Shaping a minibinder against a LexA repressor DNA-binding domain-containing protein

The target, a LexA repressor DNA-binding domain-containing protein or one domain of it: MKWMQFIKNRRINMKDLTPRQQDLLQFIIAFKQTNGYSPTCREMRTGINTKSKSHIEQMLDTLEDKKYIKIKHRKGMPSIIKICKFPELNLD

The starting minibinder, 89 residues long: MEELLERVRGTARGVPAAAYQLHQIYKEMVRRDPEAGLEFFRELRRRGREVLEEPELKSISPELYRFALKMVDRLYEKAREEAERVLAQ

Co-folded model of the target and the binder:
Amino acid sequence: MKWMQFIKNRRINMKDLTPRQQDLLQFIIAFKQTNGYSPTCREMRTGINTKSKSHIEQMLDTLEDKKYIKIKHRKGMPSIIKICKFPELNLD
Amino acid sequence: MEELLERVRGTARGVPAAAYQLHQIYKEMVRRDPEAGLEFFRELRRRGREVLEEPELKSISPELYRFALKMVDRLYEKAREEAERVLAQ
């Protein structure tokens, strides 16, 4: 079975997001699908290889403004990130 | 398989896209060929564990590699469950 060709033929396309915003959204979704809960800011920084907490916060704001996610803030607990719009996989 | 592993070696910058893509398509892979599909994810899990043992972890944190290991384990579990459902039909 030619799995790598099959995988390559299903490209992700999110034209309204910058590459870093796309990386963050993809990480959040994969993290939730792997663990069953939302990543913390530290986990998100690790997941897309950035040291900037404020950069993560800015990207999250943009993703929420564009309706990809909705953030539920909780006092004393990590925020919950709900996925509202899944990136489409496009055939080449 | 080797192309996927090369995307994560050294920098791990390909991990988010690869993880997302595999979580979206594993059911289709297994439904097309349950035995070959399950073997792909078994090999992904085995090779992912080997990559963590490589000495060149320059840009990759232990936390990101632990996530990647958990991800390939979880994907194998999901693929196994899907294959059992398909073969039981």

The site is mostly helical. The target's Trp3, Phe6 and Ile7 form a nonpolar patch beside Arg10 and Arg11, another stretch runs from Gln26 to Asn35, and Thr46 lies further along the chain. The binder meets this surface mainly with helices 2 and 5. All structures and outcomes here come from prediction, and none has been measured.

Each step makes one or more swaps in the template, the best design so far.

What does M1L+E3D+A17D do, near the binder's start and in helix 2? It is predicted to destabilize the complex and is dropped. In the template, Glu3 forms a salt bridge with target Lys8, while binder Met1 and Ala17 only graze the target. A shorter aspartate might not reach Lys8, but the variant cannot be placed reliably, and any of the swaps could be responsible.

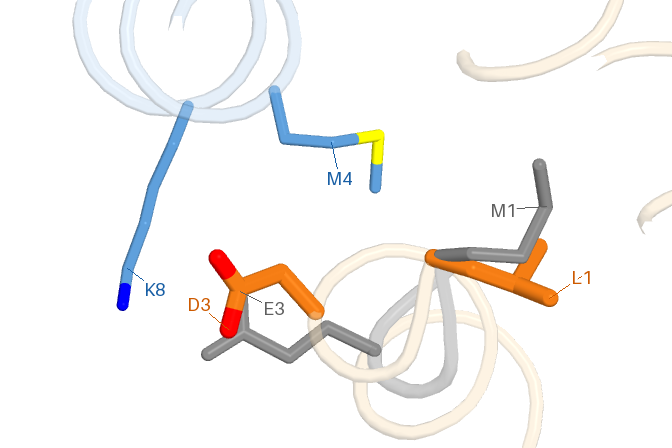
E3D and M1L near target Met4 and Lys8, with old side chains gray, new ones orange and target residues blue. Here and below, any dashes link polar atoms that lie close in one sampled model; a bond that most other predictions lack is treated as absent in the text.

How does Q21E in helix 2 fare? Predicted affinity is about unchanged, so the template stays. Binder Gln21 rests on target Ile7 and hydrogen-bonds to the backbone of Ile7 and Arg10. Glutamate has a similar shape but lacks the amide's donor group, and it only brushes target Trp3 and Ile7. Those hydrogen bonds appear dispensable.

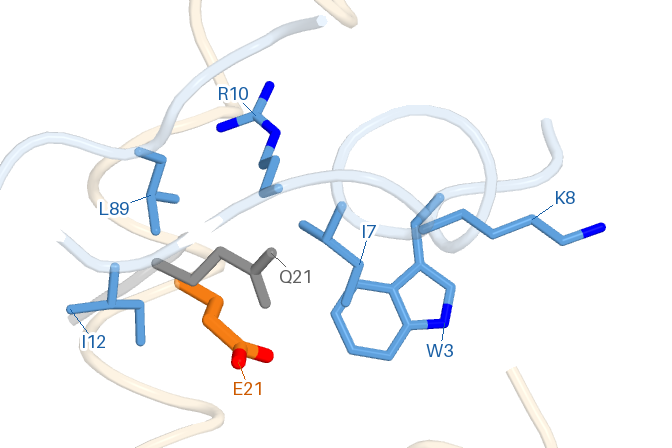
Q21E among target residues including Trp3, Ile7 and Arg10.

What about L64F in helix 5? It is expected to leave affinity much the same and is not kept. Binder Leu64 hardly reaches target Thr46 and Gly47, whereas the larger phenylalanine lies against both. Neighboring binder Glu63 loses its contact with Thr46, so one contact may simply replace another.

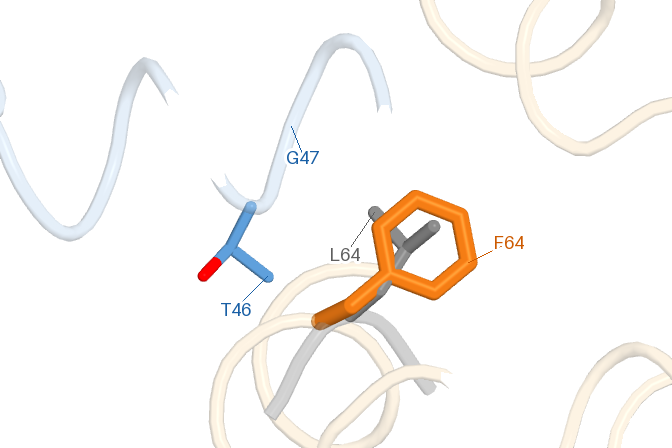
L64F beside target Thr46 and Gly47.

What follows from R32E+E63N+K70H, across helices 2 and 5? The set is expected to reduce affinity and is discarded. Replacing binder Arg32 should relieve repulsion from target Arg10. However, the other swaps remove Glu63, which pairs with target Arg42, and Lys70, which hydrogen-bonds to target Asn35. The losses may outweigh the relief, though no dependable binding arrangement emerges to show it.

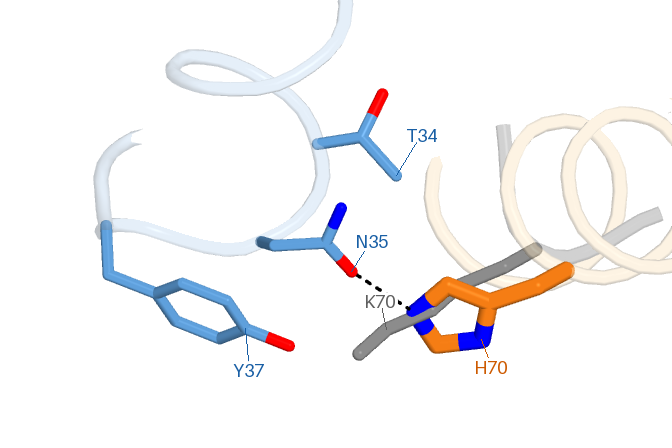
K70H near target Thr34, Asn35 and Tyr37.

How does the complex respond to A36E in helix 3? Its predicted stability holds about level, and the template is retained. Binder Ala36 skims target Met1 and Trp3, and glutamate skims only Met1, finding no salt bridge. Some contacts elsewhere disappear, including the pairing of binder Glu3 with target Lys8, at no evident cost.

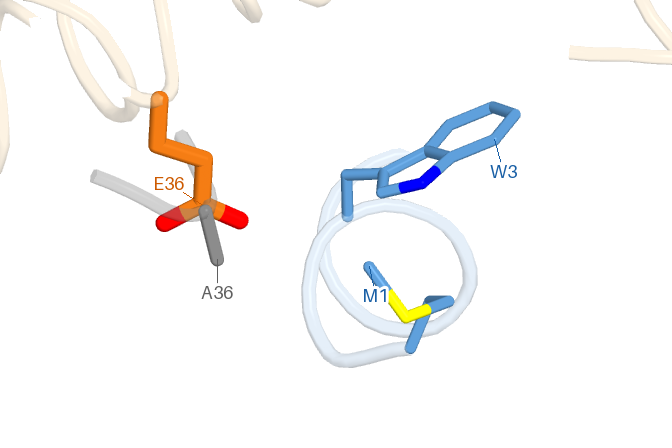
A36E beside target Met1 and Trp3.

What happens with Y20W+H23T+E63R? These swaps are predicted to destabilize the complex and are set aside. Binder Tyr20 nestles among target Ile12, Gln26, Ile29 and Pro87, and binder His23 hydrogen-bonds to target Thr34. Tryptophan may be too bulky, threonine too short, and arginine repelled by target Arg42. With the variant's position uncertain, these possibilities cannot be separated.

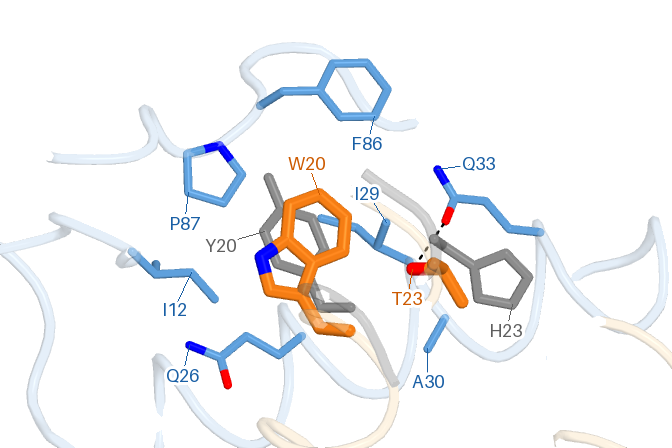
Y20W and H23T among target residues including Ile12, Ile29, Gln33 and Pro87.

Does R74K in helix 5 make a difference? Essentially none is predicted, so the template keeps arginine. Both side chains lie against target Thr34, and both carry a positive charge on a long, flexible stem, which plausibly makes them interchangeable here.

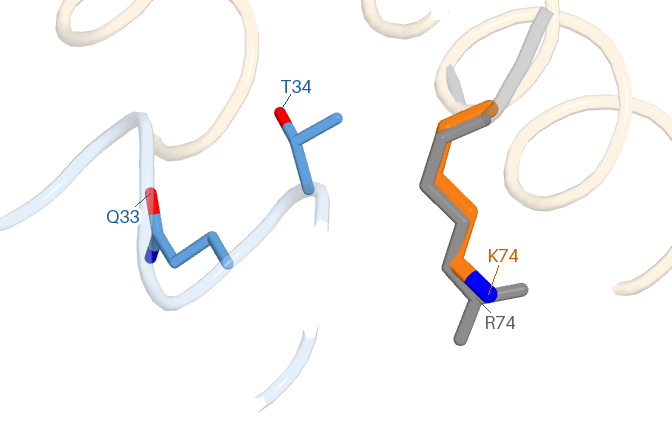
R74K beside target Gln33 and Thr34.

Where does E28S+R74E+K78Y lead? It is expected to reduce affinity and goes no further. Binder Glu28 leans on target Phe6 and forms a salt bridge with Arg10, roles that a small, neutral serine is unlikely to fill. The set also reverses the charge at binder position 74 and puts a ring near target Gln33. No trustworthy placement results, so the cause stays open.

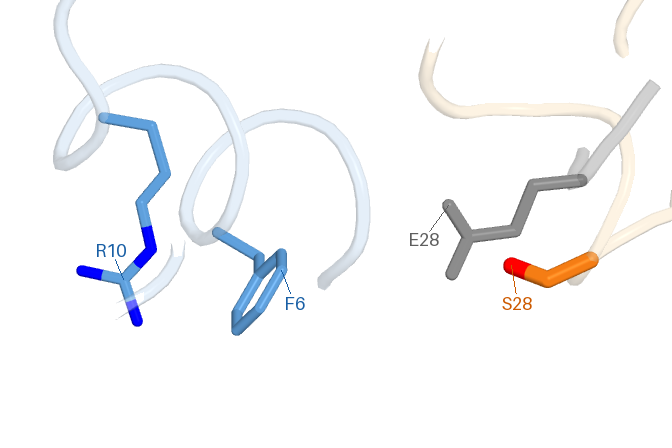
E28S beside target Phe6 and Arg10.

What does L64H do in helix 5? It is predicted to stabilize the complex greatly, and this design becomes the template. Where leucine made only glancing contact, binder His64 hydrogen-bonds to the backbone of target Thr46. The backbone of binder Gly14 also gains a hydrogen bond to target Asn49, while binder Gln21 loses its contacts. Since phenylalanine brought no benefit, histidine's polar ring nitrogens probably matter more than aromatic bulk.

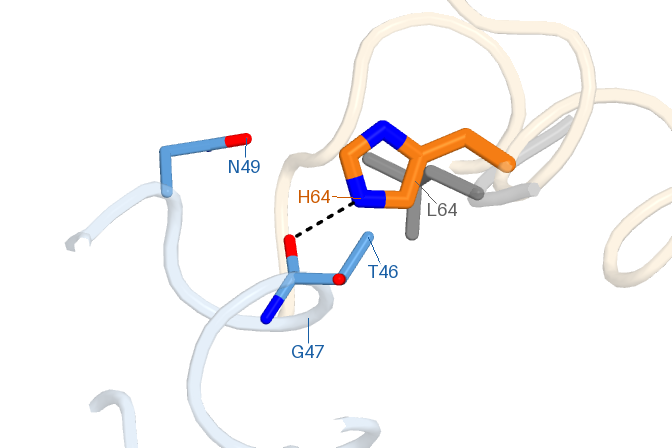
L64H near target Thr46, Gly47 and Asn49.

How does H64E compare at the same position? It is expected to reduce affinity sharply, so histidine stays. The variant has no reliable docking position. Charged glutamate cannot donate a hydrogen bond to a backbone carbonyl as histidine can, which suggests that the spot beside target Thr46 needs a donor and that polarity alone is insufficient.

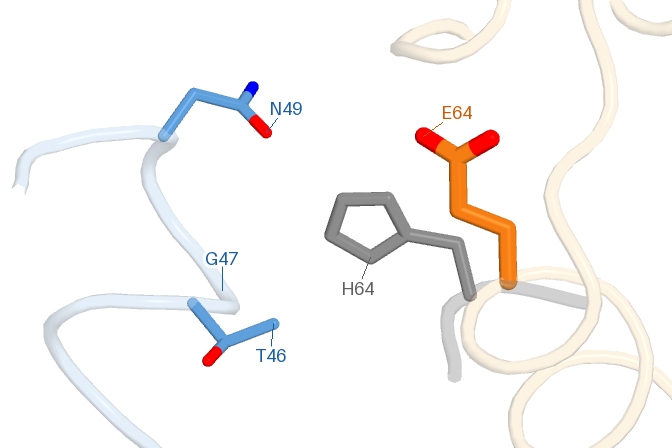
H64E laid onto the template's pose, with target Thr46, Gly47 and Asn49.

What comes of A19E in helix 2? It is predicted to destabilize the complex severely and is rejected. Binder Ala19 just reaches target Ala30, and with glutamate there the binder cannot be positioned with confidence. A long, charged side chain probably lacks room or access to water. A light contact need not mean free space.

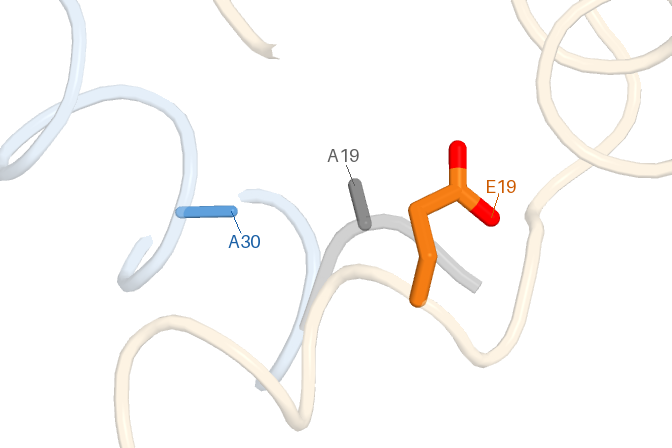
A19E beside target Ala30.

How does Y20D+A36F+E63L turn out? It is expected to reduce affinity greatly, leaving the template as it is. Binder Ala36 has no lasting target contact, and Glu63 rests on target Thr46. Binder Tyr20 covers target Ile12, Gln26 and Ile29, a largely nonpolar surface ill suited to aspartate. That makes Y20D a reasonable suspect, but it is not tested alone, and the new contacts are too uncertain to read.

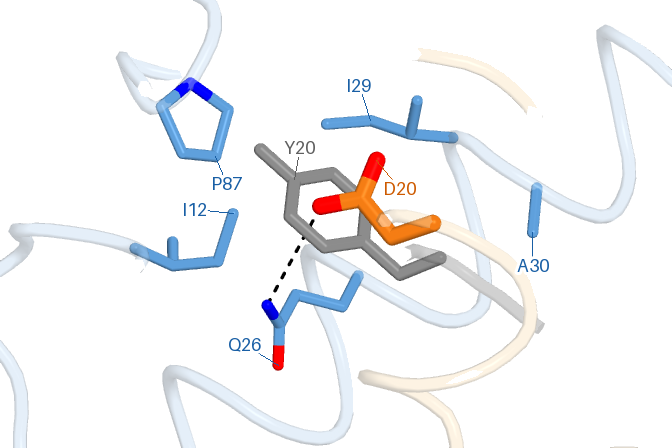
Y20D among target residues including Ile12, Gln26 and Ile29.

What is the effect of R74Y in helix 5? It is predicted to destabilize the complex and is not adopted. Tyrosine keeps arginine's contact with target Thr34, adds contact with Gln33 and hydrogen-bonds to that residue's backbone. These contacts do not explain the decline. Because lysine was tolerated earlier, the lost positive charge may be the reason.

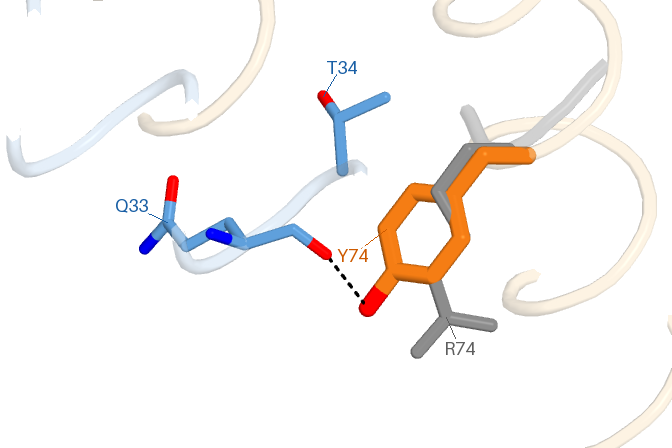
R74Y next to target Gln33 and Thr34.

What does Q21E do on the present template? It is expected to enhance affinity and is carried forward. Binder Gln21 has had no steady contact since His64 arrived. Glutamate now settles against target Ile7, and binder Ile25 gains contact with target Trp3. The positive charge of nearby target Arg11 may also suit an acid. The same swap was neutral in the starting design, so its value appears to depend on the rest of the interface.

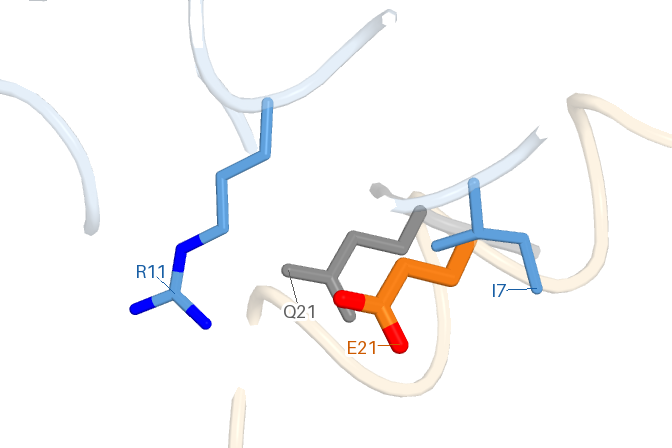
Q21E near target Ile7 and Arg11.

And what of R74M? It is predicted to destabilize the complex markedly, so Arg74 remains. Methionine still lies against target Thr34. Elsewhere, binder His64 gains packing against target Thr46, and binder Ile25 loses target Trp3. These shifts hardly account for so large a drop. Like tyrosine, methionine is uncharged, again suggesting a role for positive charge, although Arg74 shows no salt bridge to the target.

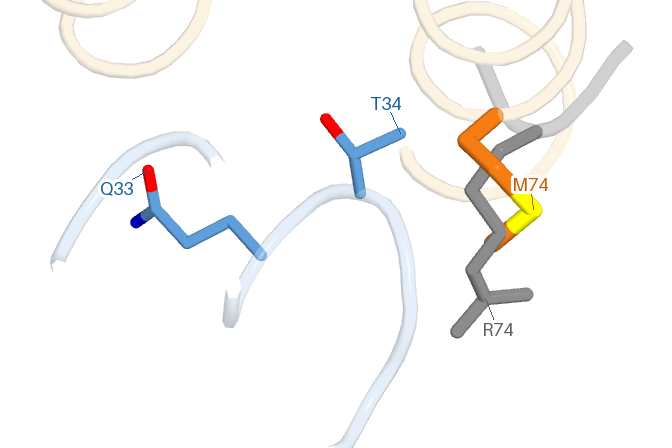
R74M alongside target Gln33 and Thr34.

How does A17E+M71V+K78L fare, across helices 2 and 5? It is predicted to stabilize the complex, and all three swaps join the template. Binder Ala17 scarcely reached target Gln26, but Glu17 lies against it and forms a salt bridge with target Arg11. Binder Val71 meets target Thr34 more fully than methionine did, while Leu78, like the lysine before it, only grazes target Gln33. Binder Lys70 loses its packing against target Thr34 and Asn35. The salt bridge is a plausible contributor, but the credit belongs to the set.

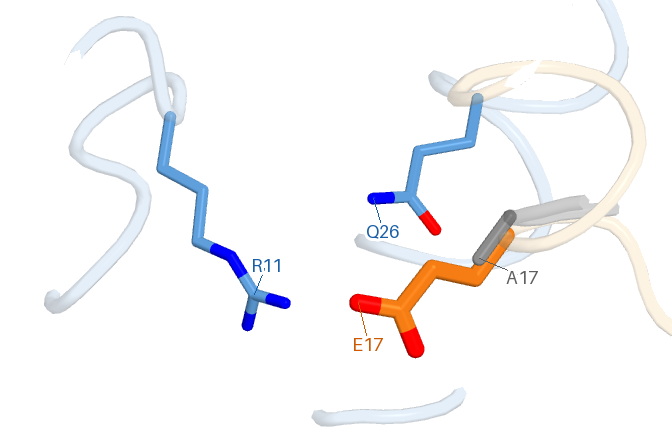
A17E near target Arg11 and Gln26.

What results from Y26M+I60Y+Y65H, in helices 2, 4 and 5? The combination is expected to reduce affinity steeply and is dropped. None of the original residues touches the target consistently, yet the variant finds no convincing binding position. Direct contacts offer no explanation. The swaps may disturb the internal packing that aligns the binder's helices.

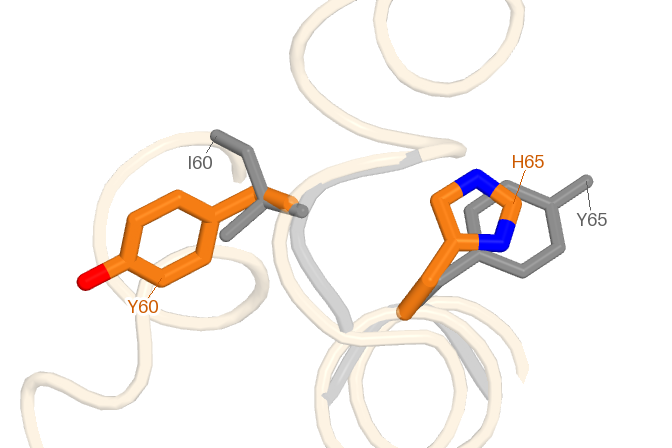
I60Y and Y65H laid onto the template's pose, with no target residue close enough to draw.

What does V15R+A36E+R80K bring, in a loop and helices 3 and 5? It is predicted to destabilize the complex, and the template stands. Binder positions 15 and 80 make no steady target contact before or after, while Glu36 now rests on target Met1. Binder Glu17, however, loses target Arg11 and Gln26 and sits near the like charge of target Asp23. Trading attraction for repulsion could explain the result, though which swap causes the shift is unclear.

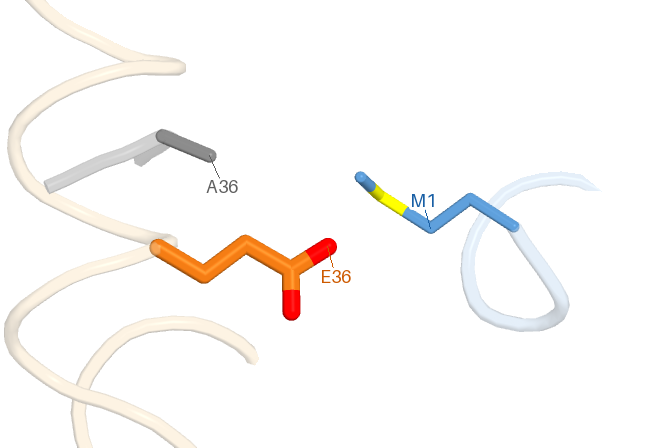
A36E beside target Met1.

The best design overall carries A17E+Q21E+L64H+M71V+K78L and is predicted to bind far better than the start, with a confidently modelled interface: MEELLERVRGTARGVPEAAYELHQIYKEMVRRDPEAGLEFFRELRRRGREVLEEPELKSISPEHYRFALKVVDRLYELAREEAERVLAQ

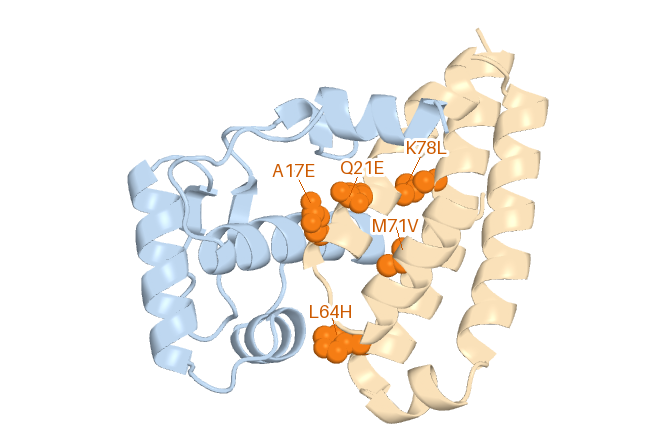
The whole final complex, with the target pale blue, the binder pale orange and side chains that differ from the start as orange spheres.

For this target, the predictions favor a hydrogen-bond donor at binder position 64. Histidine gives the largest predicted gain from a single swap, and in the final model it bonds to target Asn49 as well as the Thr46 backbone. They also favor glutamates at binder positions 17 and 21, both of which end up paired with target Arg11, although only Glu21 is tested alone.

Around these, the modelled interface rests on nonpolar and aromatic side chains. Binder Pro16 meets target Phe27, Tyr20 covers target Ile12 and Ile29, Ile25 and Met29 meet target Trp3, and Phe67 lies across target Ala30, Phe31 and Thr34. Binder His23 and Lys70 add hydrogen bonds to target Thr34 and Asn35, respectively, and binder Val71 sits against that same threonine.

On the binder, the predictions also favor keeping a small residue at 19 and a positive one at 74. They argue against glutamate at 19 or 64 and, less certainly because the swaps come in groups, against replacing Tyr20 or disturbing Tyr26, Ile60 and Tyr65. Extra contact alone, as with phenylalanine at 64 or tyrosine at 74, brings no predicted gain in affinity.